# Nanobody substitutions against an Hpt domain

The target is an Hpt domain-containing protein from Nitratidesulfovibrio.

Target sequence: GTAPPRPVSPVPPAASGGQRTEPHGHMGDDIDPFIPGLLETLDAALDDARRGRADGSTFAVQEAAARIAGKAESFGLRVLERIARCVERAATADDMEAVRDLLPELEAAVERNRIALAPRVGQATRRG

Starting nanobody, numbered sequentially like the target: EVQLVESGGGLVQAGGSLRLSCVASGITLSGKLLAWYRQPPGNERDWVATIGKRYTEYADSVKGRFTVSRDNAKNTLYLQMNSLEPEDTATYYCWDILNDIWGQGTLVTVSS

Computed backbone of the complex, before any changes:
Amino acid sequence: GTAPPRPVSPVPPAASGGQRTEPHGHMGDDIDPFIPGLLETLDAALDDARRGRADGSTFAVQEAAARIAGKAESFGLRVLERIARCVERAATADDMEAVRDLLPELEAAVERNRIALAPRVGQATRRG
Amino acid sequence: EVQLVESGGGLVQAGGSLRLSCVASGITLSGKLLAWYRQPPGNERDWVATIGKRYTEYADSVKGRFTVSRDNAKNTLYLQMNSLEPEDTATYYCWDILNDIWGQGTLVTVSS
């Protein structure tokens, strides 16, 4: 039949490789020079989201979450993108309670990506 | 070892109901952002529902018919599926989003 190119049952999209493996399939060594800028952008957007929550500005949270989601999408970071879109949608709905519950998840996702990508920054520096 | 194991799938008539379970071991589900996805035969995987601490969100196609919930004491995520339609036929997966851990899936078949 039309069995997709990938297995249906035992290999959810992550293939247990998770965001590190699946997204990094699109992220060969040629994106390594852009990783420091990505991490800086994610940090700045997180700070903006935190300030938006503190200020009661769901618009500011929505803008920050959208930036994180867009960068995550560009770099194939599917877990981070999914969580950022949840925050963006909650903020668009003006639901600060949901934003408050979700923002820690977004923070953790950014940190997880920082940890996963950090060796590539060091490797690029040493090779470069 | 961290695992998520789905169960509760089976064959059901259109209009019927099923409750799926996803039991975690090696991790605690409490407070986590978790999701149900489904993969219809021969198709891409579709998002079904997401649950966080005080957050739930549903795909439009299941809103009003499906309910996601969790029992922290049993470390289990649930998907209650009511008013099932043949289009709900799929393998259903639970996902610990942040940790990117998926279950093996449980097959639901809805007959006309």

Every structure and outcome here is a computed prediction, not an assay measurement.

## R54D

What happens when R54, in the nanobody's CDR2, becomes aspartate?

Prediction: Affinity falls sharply. R54 forms salt bridges with target E97 and D101, whereas D54 sets a negative charge beside them. Attraction presumably turns into repulsion, and the binder shifts. The starting design remains the baseline, the best so far.

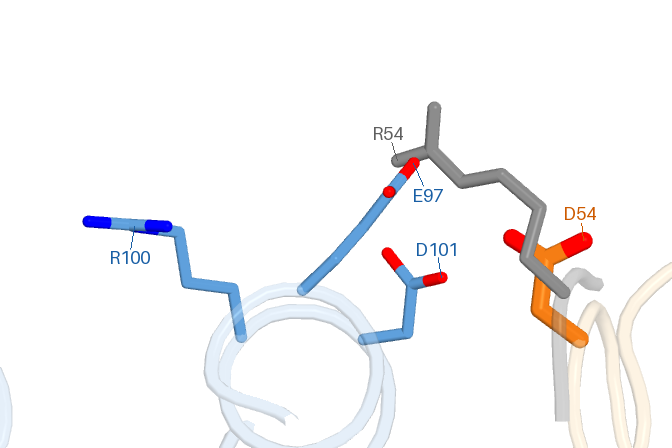
R54D near target E97, R100 and D101, with the old side chain gray, the new one orange and target residues blue. In every panel, a dashed line is a polar contact in that particular model; the description keeps to bonds found in a majority of the models.

## G31K

Does a lysine at CDR1 position 31 matter?

Prediction: Affinity holds about level. Like glycine, lysine only grazes target E105, and no salt bridge forms. The baseline stays.

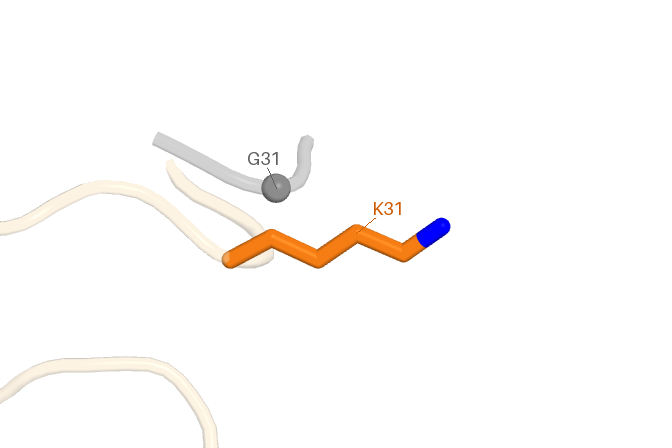
G31K, with no target residue near enough to draw.

## L33F

How does phenylalanine compare with leucine at CDR1 position 33?

Prediction: The substitution is very harmful. L33 nestles against target I83, L102 and E105, but with F33 the complex cannot be reliably modelled. The ring may be too bulky for this spot, and the baseline keeps leucine.

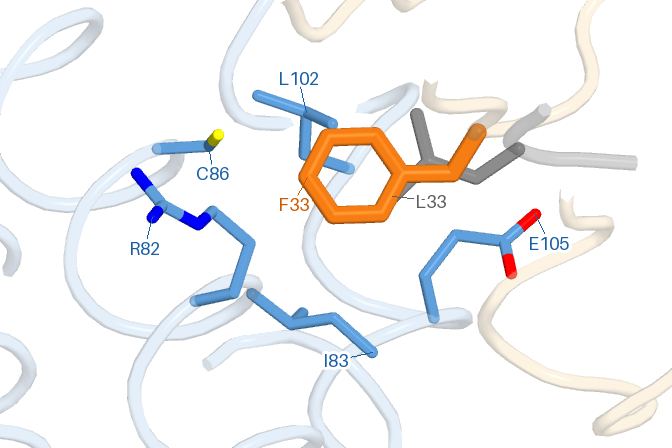
L33F among target R82, I83, C86, L102 and E105.

## G52L and N99G

What if CDR2 gains a leucine while CDR3 loses an asparagine side chain?

Prediction: Affinity rises. G52 has no consistent partner, whereas L52 lies against target D101 and L102. Position 99 only brushes target R112 either way. The binder resettles, bringing its Y55 to target A98 instead of C86 and costing R54 its salt bridge to target D101.

Leucine's added nonpolar surface is a plausible cause, but neither substitution is tested alone. Both enter the baseline.

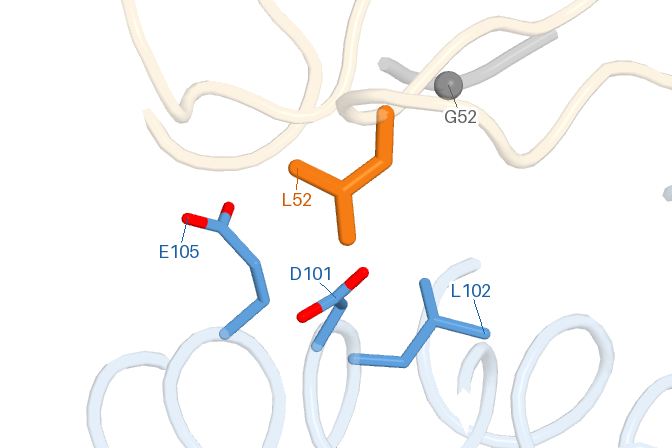
G52L beside target D101, L102 and E105.

## Y55F

What does removing the hydroxyl from CDR2's Y55 do?

Prediction: It is harmless, with no clear gain. F55 keeps tyrosine's contacts with target A98 and L102 and adds A90, suggesting that the ring matters more than the hydroxyl. The baseline retains Y55.

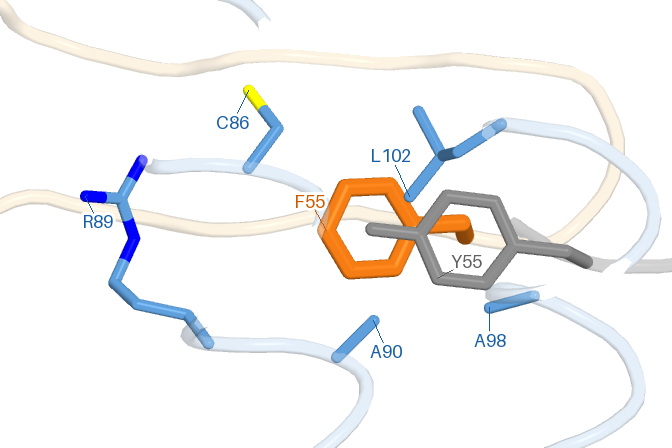
Y55F with target C86, R89, A90, A98 and L102.

## L52E and R54Y

How does CDR2 fare with glutamate at 52 and tyrosine at 54?

Prediction: Affinity decreases steeply, and no dependable binding arrangement emerges. The candidate puts an acid where L52 meets target D101 and L102, and removes the charge that pairs R54 with target E97. Either could be responsible, and neither is kept.

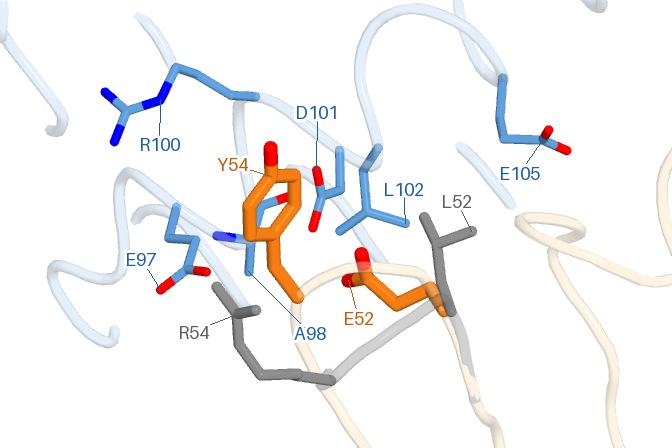
L52E and R54Y laid onto the earlier design's pose, near target E97, D101, L102 and E105.

## L33V and L52S

What follows when the binder's leucines at 33 and 52 both shrink?

Prediction: The pair is very harmful. Both leucines touch target L102, and without them the binder's placement is uncertain. Short valine and polar serine may leave this patch poorly covered, though their effects cannot be separated. The baseline stands.

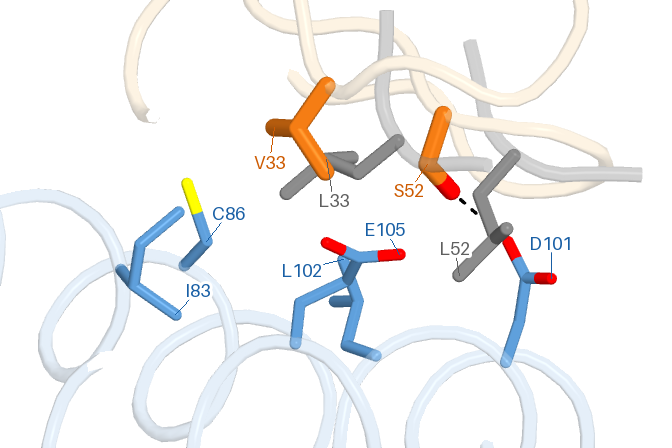
L33V and L52S near target I83, C86, D101, L102 and E105.

## T50D

What does an aspartate do at CDR2 position 50?

Prediction: Affinity falls a long way. T50 has no regular partner in the current baseline. D50 touches target R82 without forming a salt bridge, and the binder moves: L33 loses target L102 and E105, and L52 loses target D101. These losses probably outweigh the new contacts, so T50 stays.

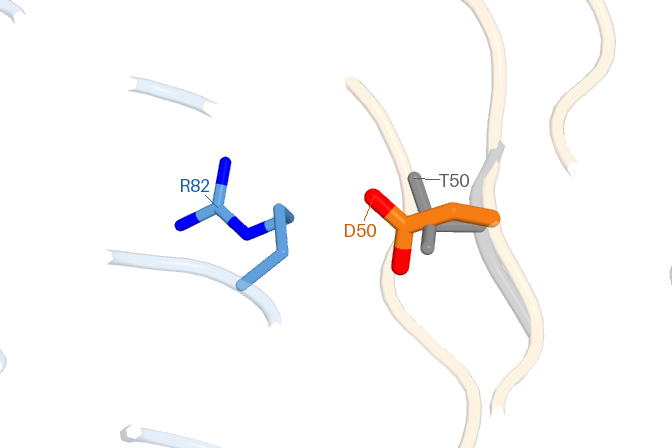
T50D beside target R82, with the old binder laid onto the new pose.

## G31P

Does it matter if flexible G31 in CDR1 becomes rigid proline?

Prediction: Affinity is essentially unchanged, although binder L98 loses its backbone hydrogen bond to target R112. Proline, like glycine, scarcely reaches target E105, so this position seems peripheral. The baseline keeps G31.

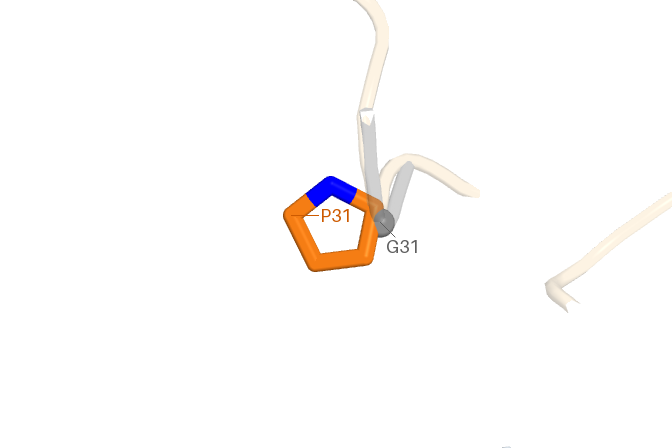
G31P, with the old binder laid onto the new pose and no target residue near enough to draw.

## T50L

What about leucine in place of the binder's T50?

Prediction: Affinity decreases. L50 reaches target R82 and C86, where threonine has no lasting contact, but the binder shifts and its L33 comes away from target L102. As with aspartate, a new contact here may cost better ones elsewhere. The baseline is unchanged.

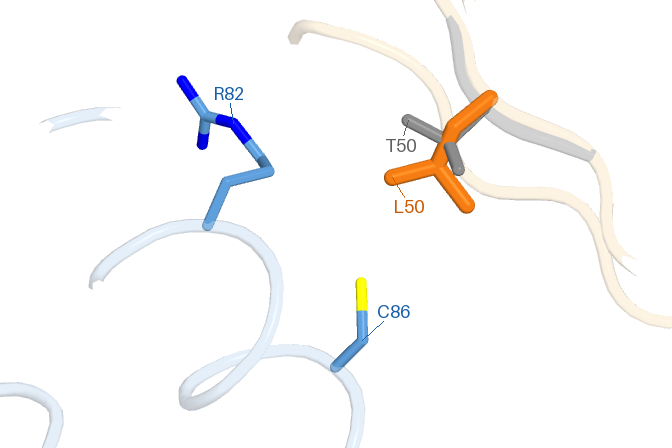
T50L near target R82 and C86, with the old binder laid onto the new pose.

## L98S

What is the effect of serine at CDR3 position 98?

Prediction: The substitution is harmful. L98 covers target I83, A108 and A109. Serine gives these up, hydrogen-bonds to target E105 and retains the backbone bond to target R112. The polar bond apparently cannot repay the lost hydrophobic packing, so L98 stays.

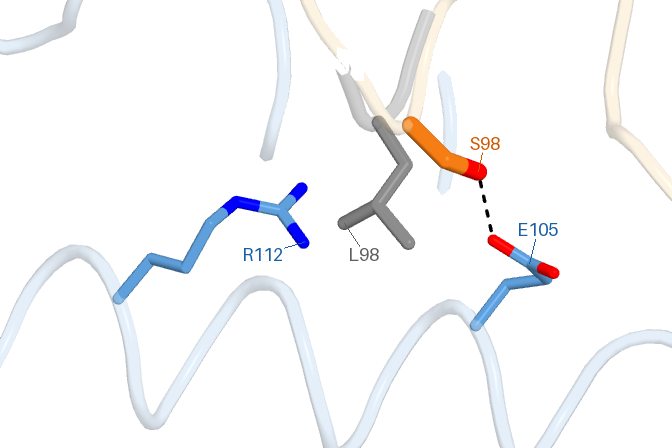
L98S near target E105 and R112, with the old binder laid onto the new pose.

## L52F

How does an aromatic ring fare at CDR2 position 52?

Prediction: Affinity falls sharply. L52 touches target D101 and L102, while F52 keeps D101 but exchanges L102 for E105. The binder moves, and its L98 loses the backbone bond to target R112. The ring may fit less well than leucine, which remains in the baseline.

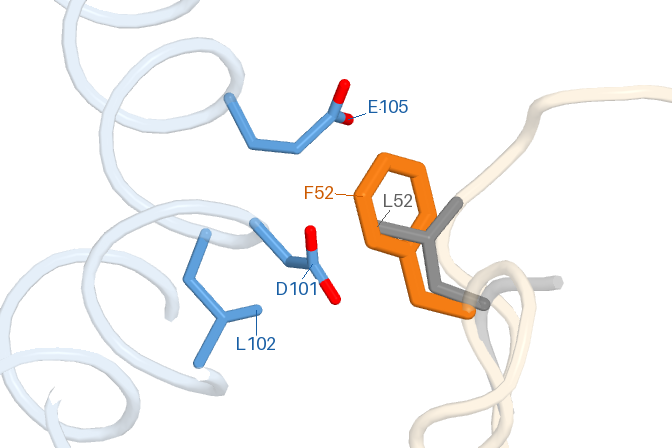
L52F near target D101, L102 and E105, with the old binder laid onto the new pose.

## Y55W

What happens when the ring at CDR2 position 55 grows to tryptophan?

Prediction: Affinity increases. W55 holds tyrosine's contacts with target A98 and L102 and extends to C86 and A90. Since phenylalanine reaches A90 without benefit, broader coverage of this nonpolar patch is the likely explanation. W55 joins the baseline.

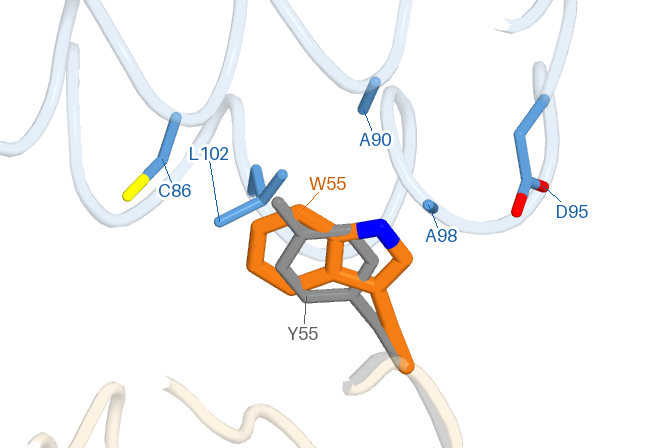
Y55W with target C86, A90, D95, A98 and L102, with the old binder laid onto the new pose.

## L52F alongside W55

How does the binder's L52F behave with W55 present?

Prediction: Affinity falls, though less steeply than before. F52 now keeps both target D101 and L102 and adds E105, so losing L102 cannot be the whole explanation. Binder L33 loses target E105, and binder Y37 loses a hydrogen bond to target R82. Again the ring seems to disturb other contacts, and L52 stays.

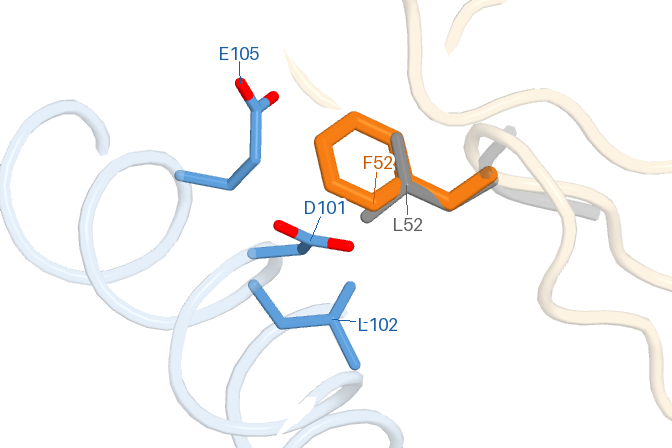
L52F beside target D101, L102 and E105.

## D100N

Does the charge on CDR3's D100 matter?

Prediction: Removing it is harmless, and affinity stays about the same. Aspartate and asparagine both rest against target V79, a contact that should need no charge. The baseline keeps D100.

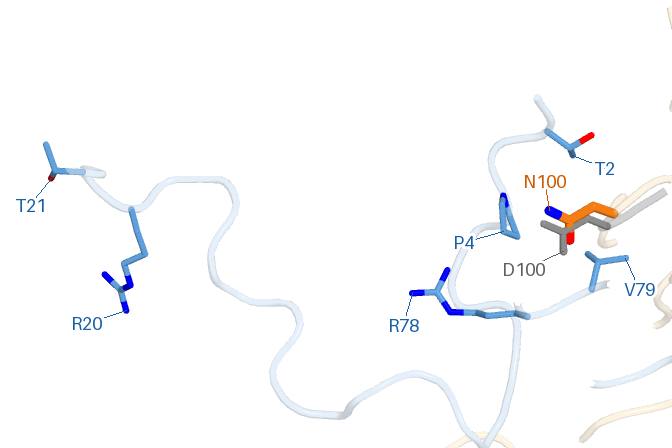
D100N with target V79, R78 and other nearby residues.

## L33N

What if CDR1's L33 becomes asparagine?

Prediction: Affinity decreases greatly, and no trustworthy complex is found. Asparagine is near leucine in size, but its polar amide is probably a poor partner for target I83 and L102. Together with F33, this suggests that both shape and hydrophobicity matter. L33 is retained.

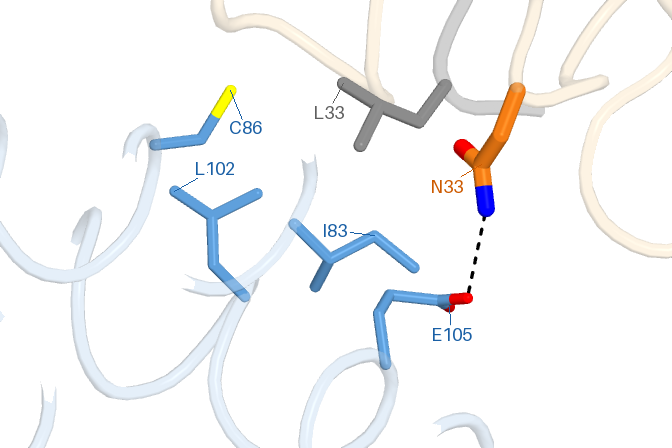
L33N among target I83, C86, L102 and E105.

## E57D

What does shortening CDR2's E57 by one carbon do?

Prediction: The substitution is helpful. Both acids lie against target R89 and form a salt bridge with it, so the difference appears to arise nearby. As the binder adjusts, its framework W47 meets target R82 and R89, and its Y58 backbone hydrogen-bonds to R89. The shorter side chain may draw these surfaces together. D57 enters the baseline.

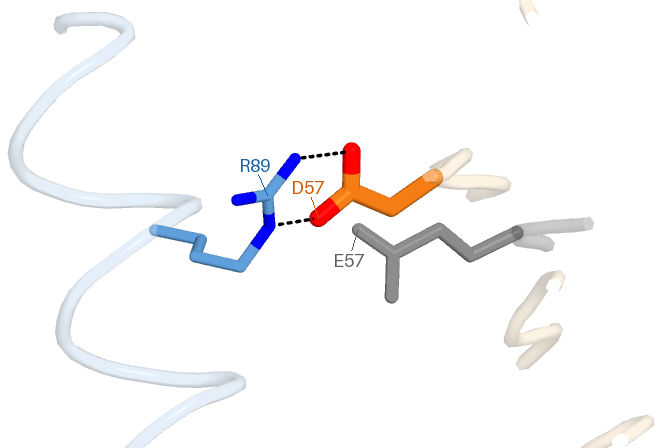
E57D beside target R89.

## The best design

The last candidate is the best overall, carrying G52L, Y55W, E57D and N99G. Its predicted affinity is far above that of the start, and its interface is modelled with confidence.

Final sequence: EVQLVESGGGLVQAGGSLRLSCVASGITLSGKLLAWYRQPPGNERDWVATILKRWTDYADSVKGRFTVSRDNAKNTLYLQMNSLEPEDTATYYCWDILGDIWGQGTLVTVSS

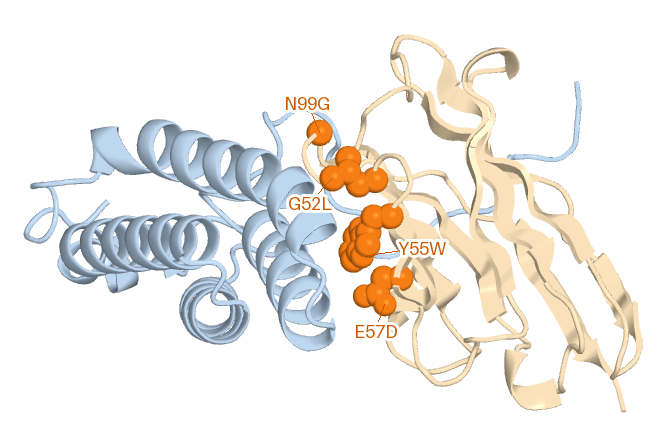
The final complex, with the target pale blue, the binder pale orange and side chains that differ from the start as orange spheres.

## What this target wants

The predictions favor well-fitted hydrophobic side chains over the target's helices. Binder L33 and L52 share target L102, W55 spans target C86, A90, A98 and L102, and L98 covers target I83, A108 and A109. Binder W95 and I97 add contacts around target V79, R82 and I83, although neither is varied.

Around this core, they favor complementary charges: binder R54 facing target E97, K53 (also unvaried) facing target D101, and a short acid at 57 facing target R89. Binder positions 31 and 100 tolerate the substitutions tried.

The predictions argue against phenylalanine at binder positions 33 and 52, polar replacements for L33 or L98, an acid at 54, and aspartate or leucine in place of T50. An added contact seems worthwhile only when the rest of the interface can accommodate it.